Mutating an antibody Fv against a desulfoferrodoxin iron-binding domain

Our target is the desulfoferrodoxin ferrous iron-binding domain-containing protein of Methermicoccus shengliensis: MVDAVLKKVNRPTGELNDFQKKHIPVIDAPERVRADEAFEVSVTVGEWVKHPNELGHFIEWIELYCGDVLLTRADLGPVLADPKVVFRIRLDESGTLRAVAKCNLHGVWESTKEIAVE

Our starting Fv, numbered sequentially along each chain, with heavy and light residues prefixed H: and L: and target residues left unprefixed, is: VH: QVQLQQSGAELVKPGASVKISCKASGVSITDSVINWVKQRPGKGLEWIGQILAKKDLKNYNGKFKGKATLTADKSSSTAYMQLSSLSSEDSAVYFCARSYYSDDYTYLDYWGQGTSVTVSS VL: DIQMTQTTSSLSASLGDRVTISCRASQDIDKFLNWYQQKPDGTVKLLIYYTDKLQSGVPSRFSGSGSGTDYSLTISNLEQEDIATYFCQQQKKSPYTFGGGTKLEIK

Modelled complex:
């Protein structure tokens, strides 16, 4: 189990167990935005089941993509930085927001949310 | 087999500094979190802080900020704690201990033997 | 900071007895509570983690229980080797504080 988790980007679907719930990033963003108008996207790891936040067990970073394009990244220090980040971005075309986060012990986790640009 | 070997007892004067070592064998300290704990005679244990050598990250108990400085030397697999501006309240036994991390659980699984520091005029 | 209190600092019991050592947290620690044993020679080892999980190699006569703010360590069928001081530690939130310890002596 642990080795497999480290060898891939984890994208669980359906009914999640607690291990998956504490790792999967949760995207909070508008369903629709205007082209080139700034808006906020928040990404939280541990929204449903809290993830540890200790020197040796924590969320190292959160990235936000649209499609294959990296928009922004936050590097998180352990203990003092909770794994919730608010990004302010703009988009010029509809696409798939992808939030990607890394746990230093349990690998990389991804979720997606569709967003329409008008 | 994991072992943490600490440096020997120290007799020091007030106002001086002392540096205590904690050498790991059976594992490299590079990927380990090493904690430091104070025990005064007849008193309980006080958590001082911890260091992750791999990333040079430290987390201190605020009570010990400015008193204790944690460092590590990855090549010798040794963690250090320096105590500054020593006073009689710093006379104690100091332990190093390794954090073990499971999925949801963290605990100190291996402890050093302790280092006695005596501050006297 | 979370304060950990062991109100009993010293405890005497007879061989074969069942003893219980209490530990109270100043706020809810969600069972993130560990127990350590310090032998008279000063050596320290982990007994129990996450309230009730027994560390490998620790005799089954040791057990733990509790939730919220109230926790306990129980030693059944007390043996001579159990002479030690017992410390609880919370691992919920930094700084990871210890209780004051309970020294166990055999009558």
């Amino acid at each position: 189990m642990v080795d497999a988790v480290l060898k891939k980007v984890n994208r669980p679907t359906g009914e999640l167990n607690d291990f998956q719930k504490k790792h999967i990033p949760v995207i909070d963003a508008p369903e629709r935005v205007r082209a080139d108008e700034a808006f906020e996207v928040s990404v939280t790891v541990g929204e449903w089941v809290k993830h540890p936040n200790e020197l040796g067990h924590f969320i190292e970073w959160i990235e936000l993509y649209c499609g294959d394009v990296l928009l922004t990244r936050a590097d998180l220090g352990p203990v003092l930085a909770d794994p919730k980040v608010v990004f302010r971005i703009r988009l010029d075309e509809s696409g798939t927001l992808r939030a990607v986060a890394k746990c230093n012990l349990h690998g990389v986790w991804e979720s997606t949310k569709e967003i329409a640009v008008e | 087999q994991v072992q943490l070997q600490q440096s020997g007892a120290e007799l020091v004067k007030p106002g001086a500094s002392v540096k205590i070592s904690c050498k790991a064998s059976g594992v490299s300290i590079t990927d380990s979190v090493i904690n430091w704990v104070k025990q005064r005679p007849g008193k309980g244990l006080e958590w001082i802080g911890q260091i992750l050598a791999k990333k040079d990250l430290k987390n201190y108990n605020g009570k010990f900020k400015g008193k204790a400085t944690l460092t590590a030397d990855k090549s010798s697999s040794t963690a250090y704690m320096q105590l500054s501006s020593l006073s009689s309240e710093d006379s104690a036994v100091y332990f190093c201990a390794r954090s073990y991390y499971s999925d949801d659980y963290t605990y100190l699984d291996y402890w050093g033997q302790g280092t006695s520091v005596t501050v006297s005029s | 900071d979370i304060q950990m209190t062991q109100t009993t600092s010293s405890l005497s019991a007879s061989l074969g007895d069942r003893v219980t050592i209490s530990c109270r947290a100043s706020q809810d620690i969600d069972k993130f509570l560990n127990w350590y044993q310090q032998k008279p020679d000063g050596t320290v080892k982990l007994l129990i983690y996450y309230t009730d999980k027994l560390q490998s190699g620790v005799p089954s006569r040791f057990s733990g229980s509790g939730s919220g703010t109230d926790y306990s360590l129980t030693i059944s069928n007390l043996e001579q080797e159990d002479i030690a001081t017992y410390f609880c530690q919370q691992q919920k939130k930094s700084p990871y504080t210890f209780g004051g310890g309970t020294k166990l002596e055999i009558k």

Every structure here, and every verdict on whether binding rises, falls or holds, is computed rather than measured.

We begin with L:K93R, and the variant is predicted to bind about as tightly as the starting design. In this CDR-L3 position, neither lysine nor arginine keeps a steady hold on the target. The positive charge is preserved, and the starting sequence remains our working design.

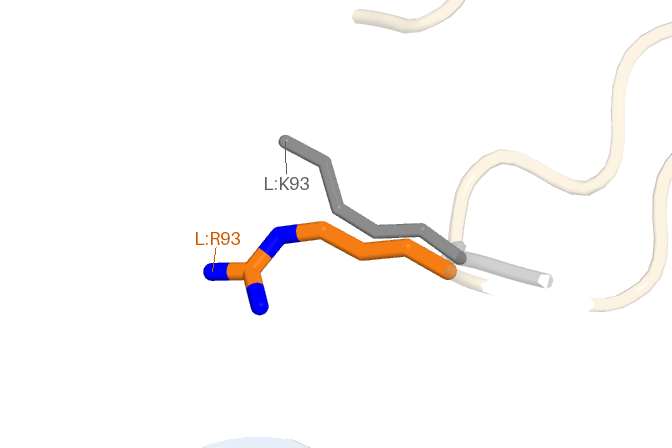
L:K93R, with no target residue near enough to draw; in the close-ups, old side chains are gray, new ones orange and target residues blue. These views use one predicted model apiece and draw its polar contacts as dashes; the discussion ignores those that don't recur across predictions.

When we apply H:D104L, binding should weaken sharply. The CDR-H3 aspartate lies against the target's helical K22 and forms a salt bridge with it. Leucine is similar in size but cannot pair with a charge, which may be why no reliable complex emerges. We keep the aspartate.

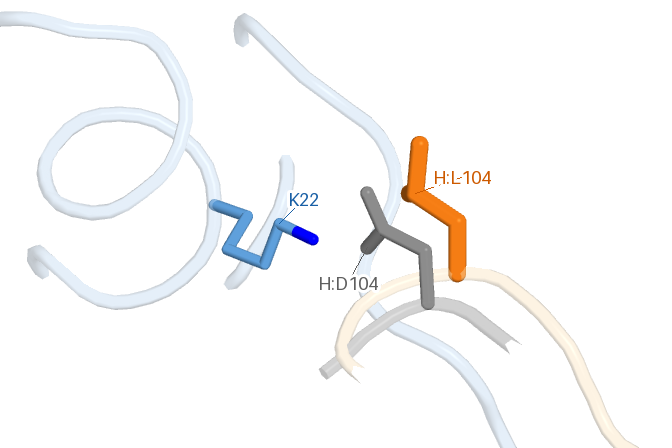
H:D104L beside target K22.

H:Q50Y raises a flag for a large predicted loss of affinity. This CDR-H2 glutamine rests against target L55, whereas the tyrosine variant finds no convincing placement. A rigid ring may be too bulky where a flexible side chain fits, so glutamine stays.

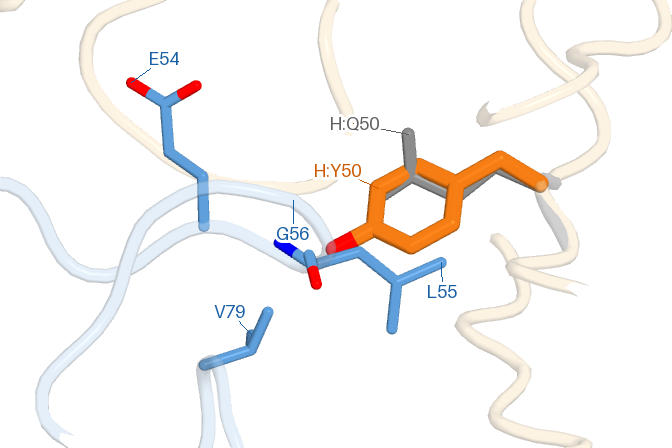
H:Q50Y laid onto the earlier design's pose, with target E54, L55, G56 and V79.

Introduced into CDR-L1, L:F32Y leaves the predicted affinity about where it was. Neither ring engages the target consistently. Nearby, L:K92 now comes close to target K50, putting like charges together, though with no clear overall cost. The working design is unchanged.

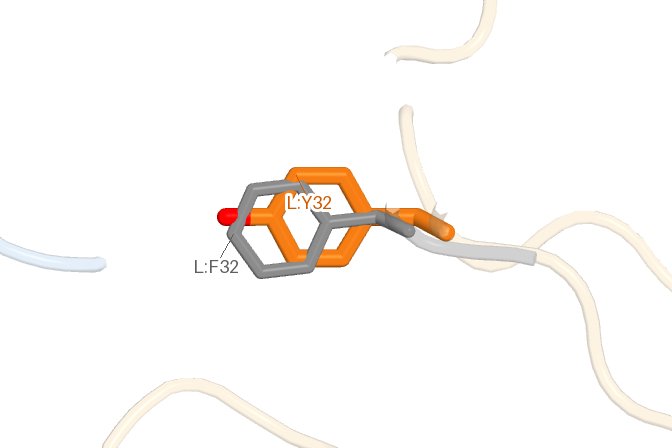
L:F32Y, with no target residue close enough to show.

The H:Y101K/H:D104W/L:Y96N variant is predicted to bind far less tightly than the working design. H:Y101 normally nestles against target E54, G56, H57 and L105, and hydrogen bonds to the backbone of G56. H:D104 pairs with K22, while L:Y96, in CDR-L3, only brushes E54. With all three replaced, there is no dependable structure, and this candidate alone cannot apportion the blame. We take none of them forward.

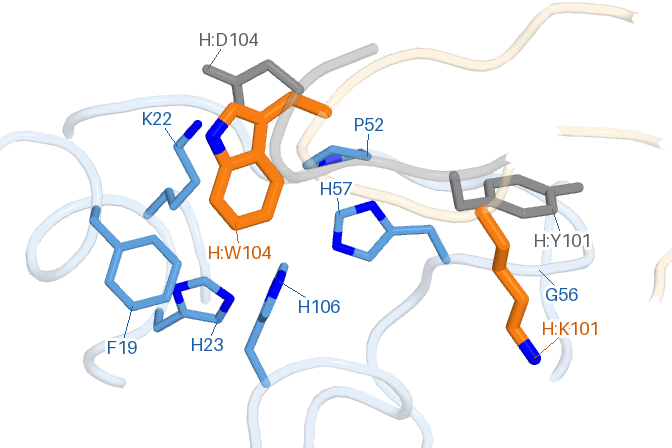
H:D104W and H:Y101K laid onto the earlier design's pose, among target F19, K22, H23, P52, G56, H57 and H106.

With H:K58N, the modelled grip on the target should stay much the same. Both lysine and asparagine merely graze L55 from CDR-H2, so the charge here seems to matter little. We stay with lysine.

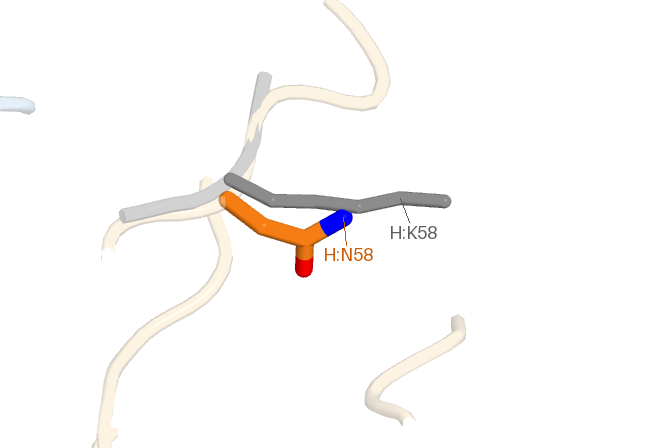
H:K58N, with no target residue within drawing range.

For H:D104W on its own, the forecast is a steep drop in affinity. The aspartate's salt bridge to K22 is no longer possible, and the complex cannot be placed with confidence. Leucine and tryptophan differ greatly in size yet fare alike, which points to the missing carboxylate. This mutation could by itself explain the triple mutant's result, so we cannot judge its two companions. Aspartate stays.

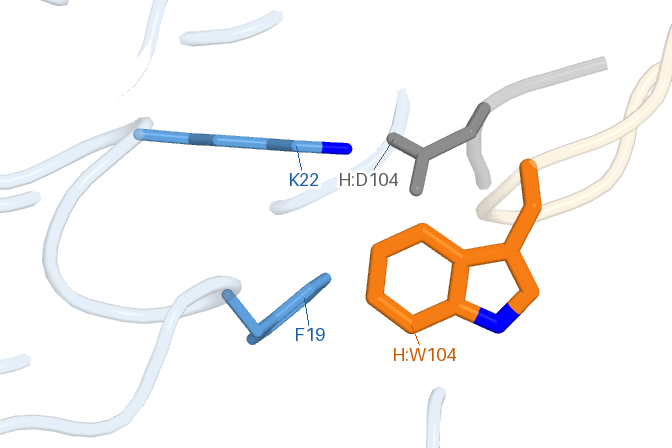
H:D104W beside target F19 and K22.

Putting H:N59G into the binder badly compromises its predicted affinity. The CDR-H2 asparagine leans on target V79, and the glycine variant has no trustworthy bound arrangement. Glycine removes the side chain and loosens the backbone, and either could be responsible. We set it aside.

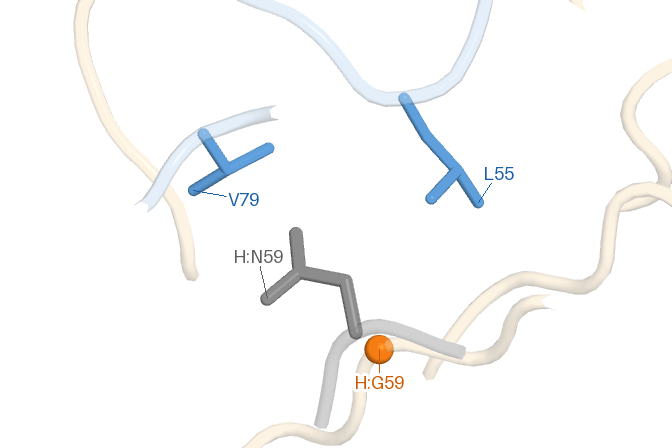
H:N59G near target L55 and V79.

The H:K55Y variant is expected to bind less tightly than the working design. From CDR-H2, the lysine forms a salt bridge with target E60 that neutral tyrosine cannot reproduce. The variant's placement is uncertain, so the cause might be lost charge or added bulk. We keep lysine.

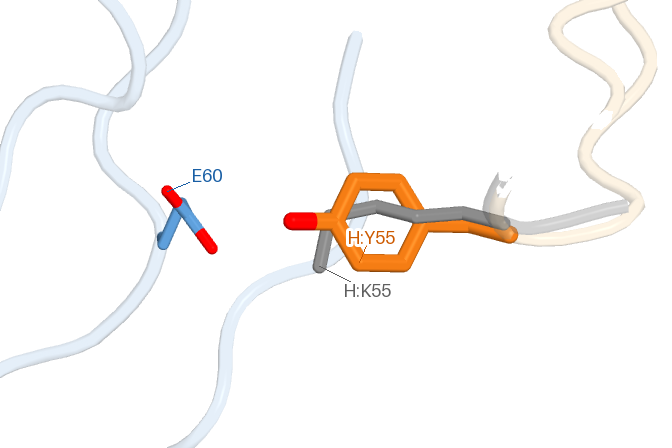
H:K55Y laid onto the earlier design's pose, next to target E60.

When we apply H:D103M/H:Y105G/L:D30Y, predicted binding strengthens. In CDR-H3, H:D103 had a backbone hydrogen bond to H57. Methionine instead lays its greasy side chain against F19, and its backbone bonds to K22. Position H:105 has no lasting contact as tyrosine or glycine. In CDR-L1, the previously unengaged aspartate becomes a tyrosine lying against K50, plausibly using its ring to cover the lysine's hydrocarbon stem.

The neighbours adjust too. H:D104 gains a backbone hydrogen bond to K22, H:T106 settles against E54, and L:F32 meets K50. Meanwhile H:K55 loses its salt bridge to E60, and H:L57 leaves P78. The exchange looks favorable overall, but we cannot credit any single mutation. All three enter the working design.

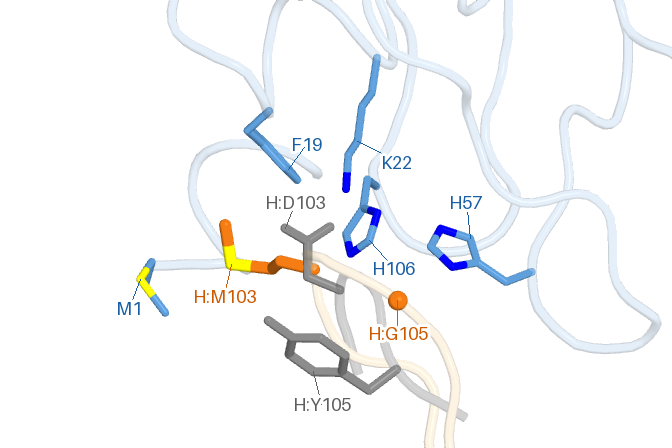
H:D103M and H:Y105G, with target M1, F19, K22, H57 and H106.

On this background, L:K93R comes up as probably neutral for affinity. The lysine has no stable partner, while arginine now makes a salt bridge with target D82. An exposed ion pair may do little more than repay the cost of shedding water, so an added contact need not mean a better design. Lysine stays.

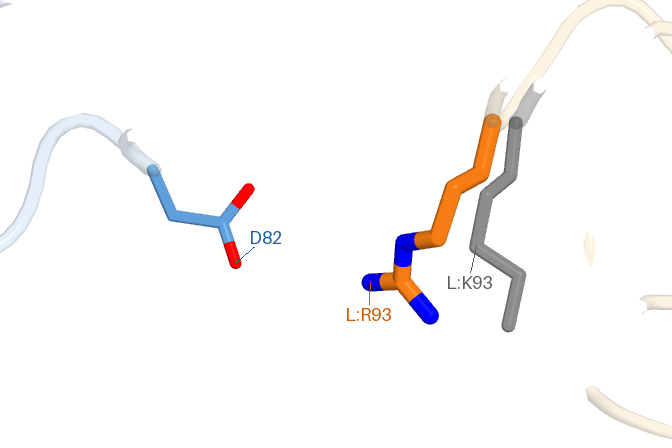
L:K93R beside target D82.

Introduced into CDR-H1, H:V33D gives a greatly reduced predicted affinity. Valine only skims L55 and G56, yet the aspartate variant yields no credible complex. A likely reason is that a carboxylate sits poorly beside a nonpolar leucine, with no positive partner to compensate. We retain valine.

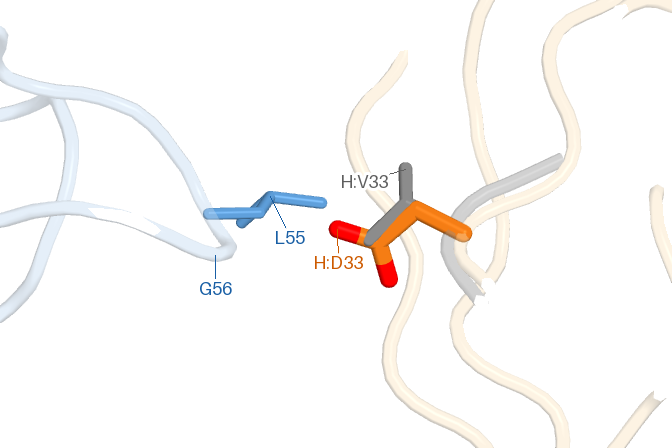
H:V33D laid onto the earlier design's pose, near target L55 and G56.

The L:Y30V variant is predicted to bind much more weakly than the working design. Tyrosine lies along K50, and with valine the binding mode becomes uncertain. A short, branched side chain probably cannot cover the same surface. This supports keeping tyrosine in the current design, although it does not prove that tyrosine alone produced the earlier gain.

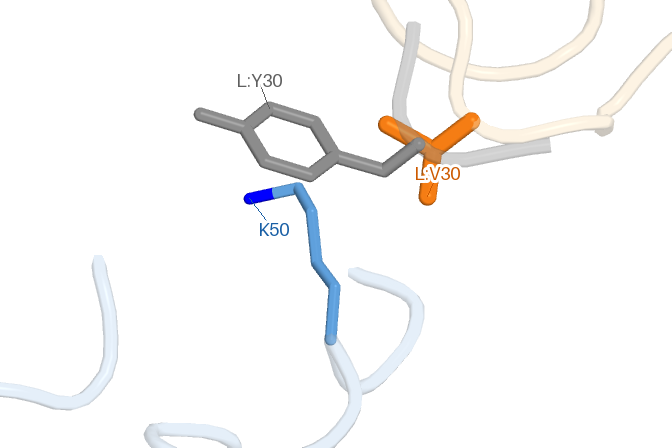
L:Y30V beside target K50.

With L:K92Y in place, the modelled interaction should tighten. The CDR-L3 lysine had no regular contact, and tyrosine only lightly touches K50, which hardly explains the gain. Removing a positive charge near that target lysine may help, given the close approach we saw with L:F32Y. We adopt the mutation.

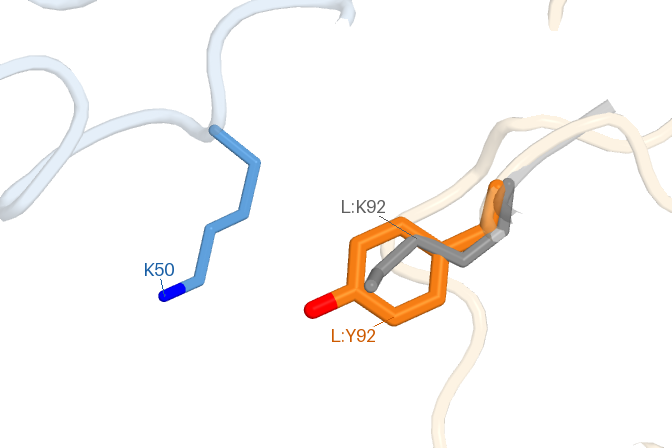
L:K92Y beside target K50.

H:T106S is flagged for a predicted gain in affinity. In CDR-H3, threonine both presses against E54 and hydrogen bonds to it, and serine keeps just the hydrogen bond. Elsewhere, H:L57 comes to rest on L55, and H:D104 loses its backbone bond to K22. Dropping the methyl group may let the loops settle more comfortably, though the contacts leave the cause open. Serine joins the working design.

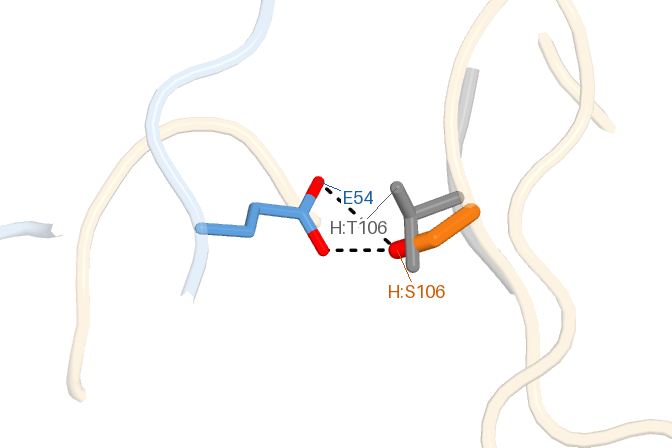
H:T106S beside target E54.

Introduced into CDR-L2, L:Y50F roughly conserves the predicted affinity. Tyrosine makes glancing contact with K22 and V49, while phenylalanine makes none that persists. The hydroxyl appears to contribute little, and we leave tyrosine in place.

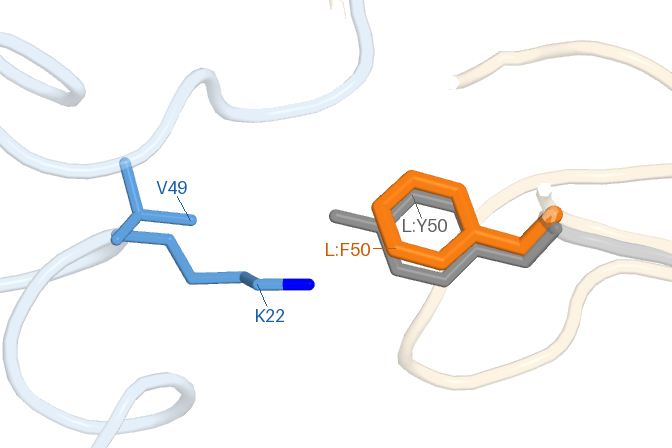
L:Y50F near target K22 and V49.

Our best design therefore carries H:D103M/H:Y105G/H:T106S/L:D30Y/L:K92Y. It is predicted to bind far better than the start, with moderate confidence in the modelled interface. Its sequence is: VH: QVQLQQSGAELVKPGASVKISCKASGVSITDSVINWVKQRPGKGLEWIGQILAKKDLKNYNGKFKGKATLTADKSSSTAYMQLSSLSSEDSAVYFCARSYYSMDGSYLDYWGQGTSVTVSS VL: DIQMTQTTSSLSASLGDRVTISCRASQDIYKFLNWYQQKPDGTVKLLIYYTDKLQSGVPSRFSGSGSGTDYSLTISNLEQEDIATYFCQQQYKSPYTFGGGTKLEIK

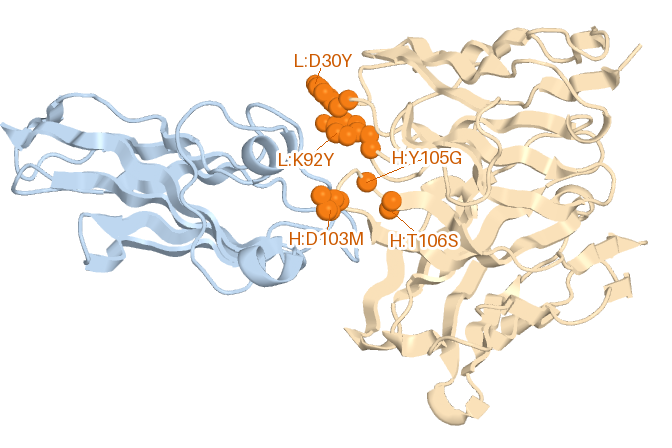
The whole final complex, with the target pale blue, the binder pale orange and the side chains that differ from the start as orange spheres.

So what does this target want? At its helix, the predictions favor an acidic side chain at H:104 to pair with K22, and the best design adds a nonpolar H:M103 against F19. Along the target's loop, they favor a small hydroxyl side chain at H:106 for E54. The aromatic H:Y101 covers E54, G56 and H57, although it was never changed alone. Target L55 is cradled by H:V33, H:Q50, H:L57 and H:N59, all uncharged and of moderate size.

Around K50, the predictions favor aromatic rings on the light chain: L:Y30 against the lysine, L:F32 against both it and P52, and tyrosine in place of a positive charge at L:92. L:K93 pairs with D82 in the final model, though arginine offered no advantage when tried.

The predictions argue against hydrophobic replacements for H:D104, a negative charge at H:33, a bulky ring at H:50, glycine at H:59 and a short valine at L:30. Tyrosine at H:55 was also disfavored in the starting design, even though the lysine's salt bridge later proved dispensable in the models.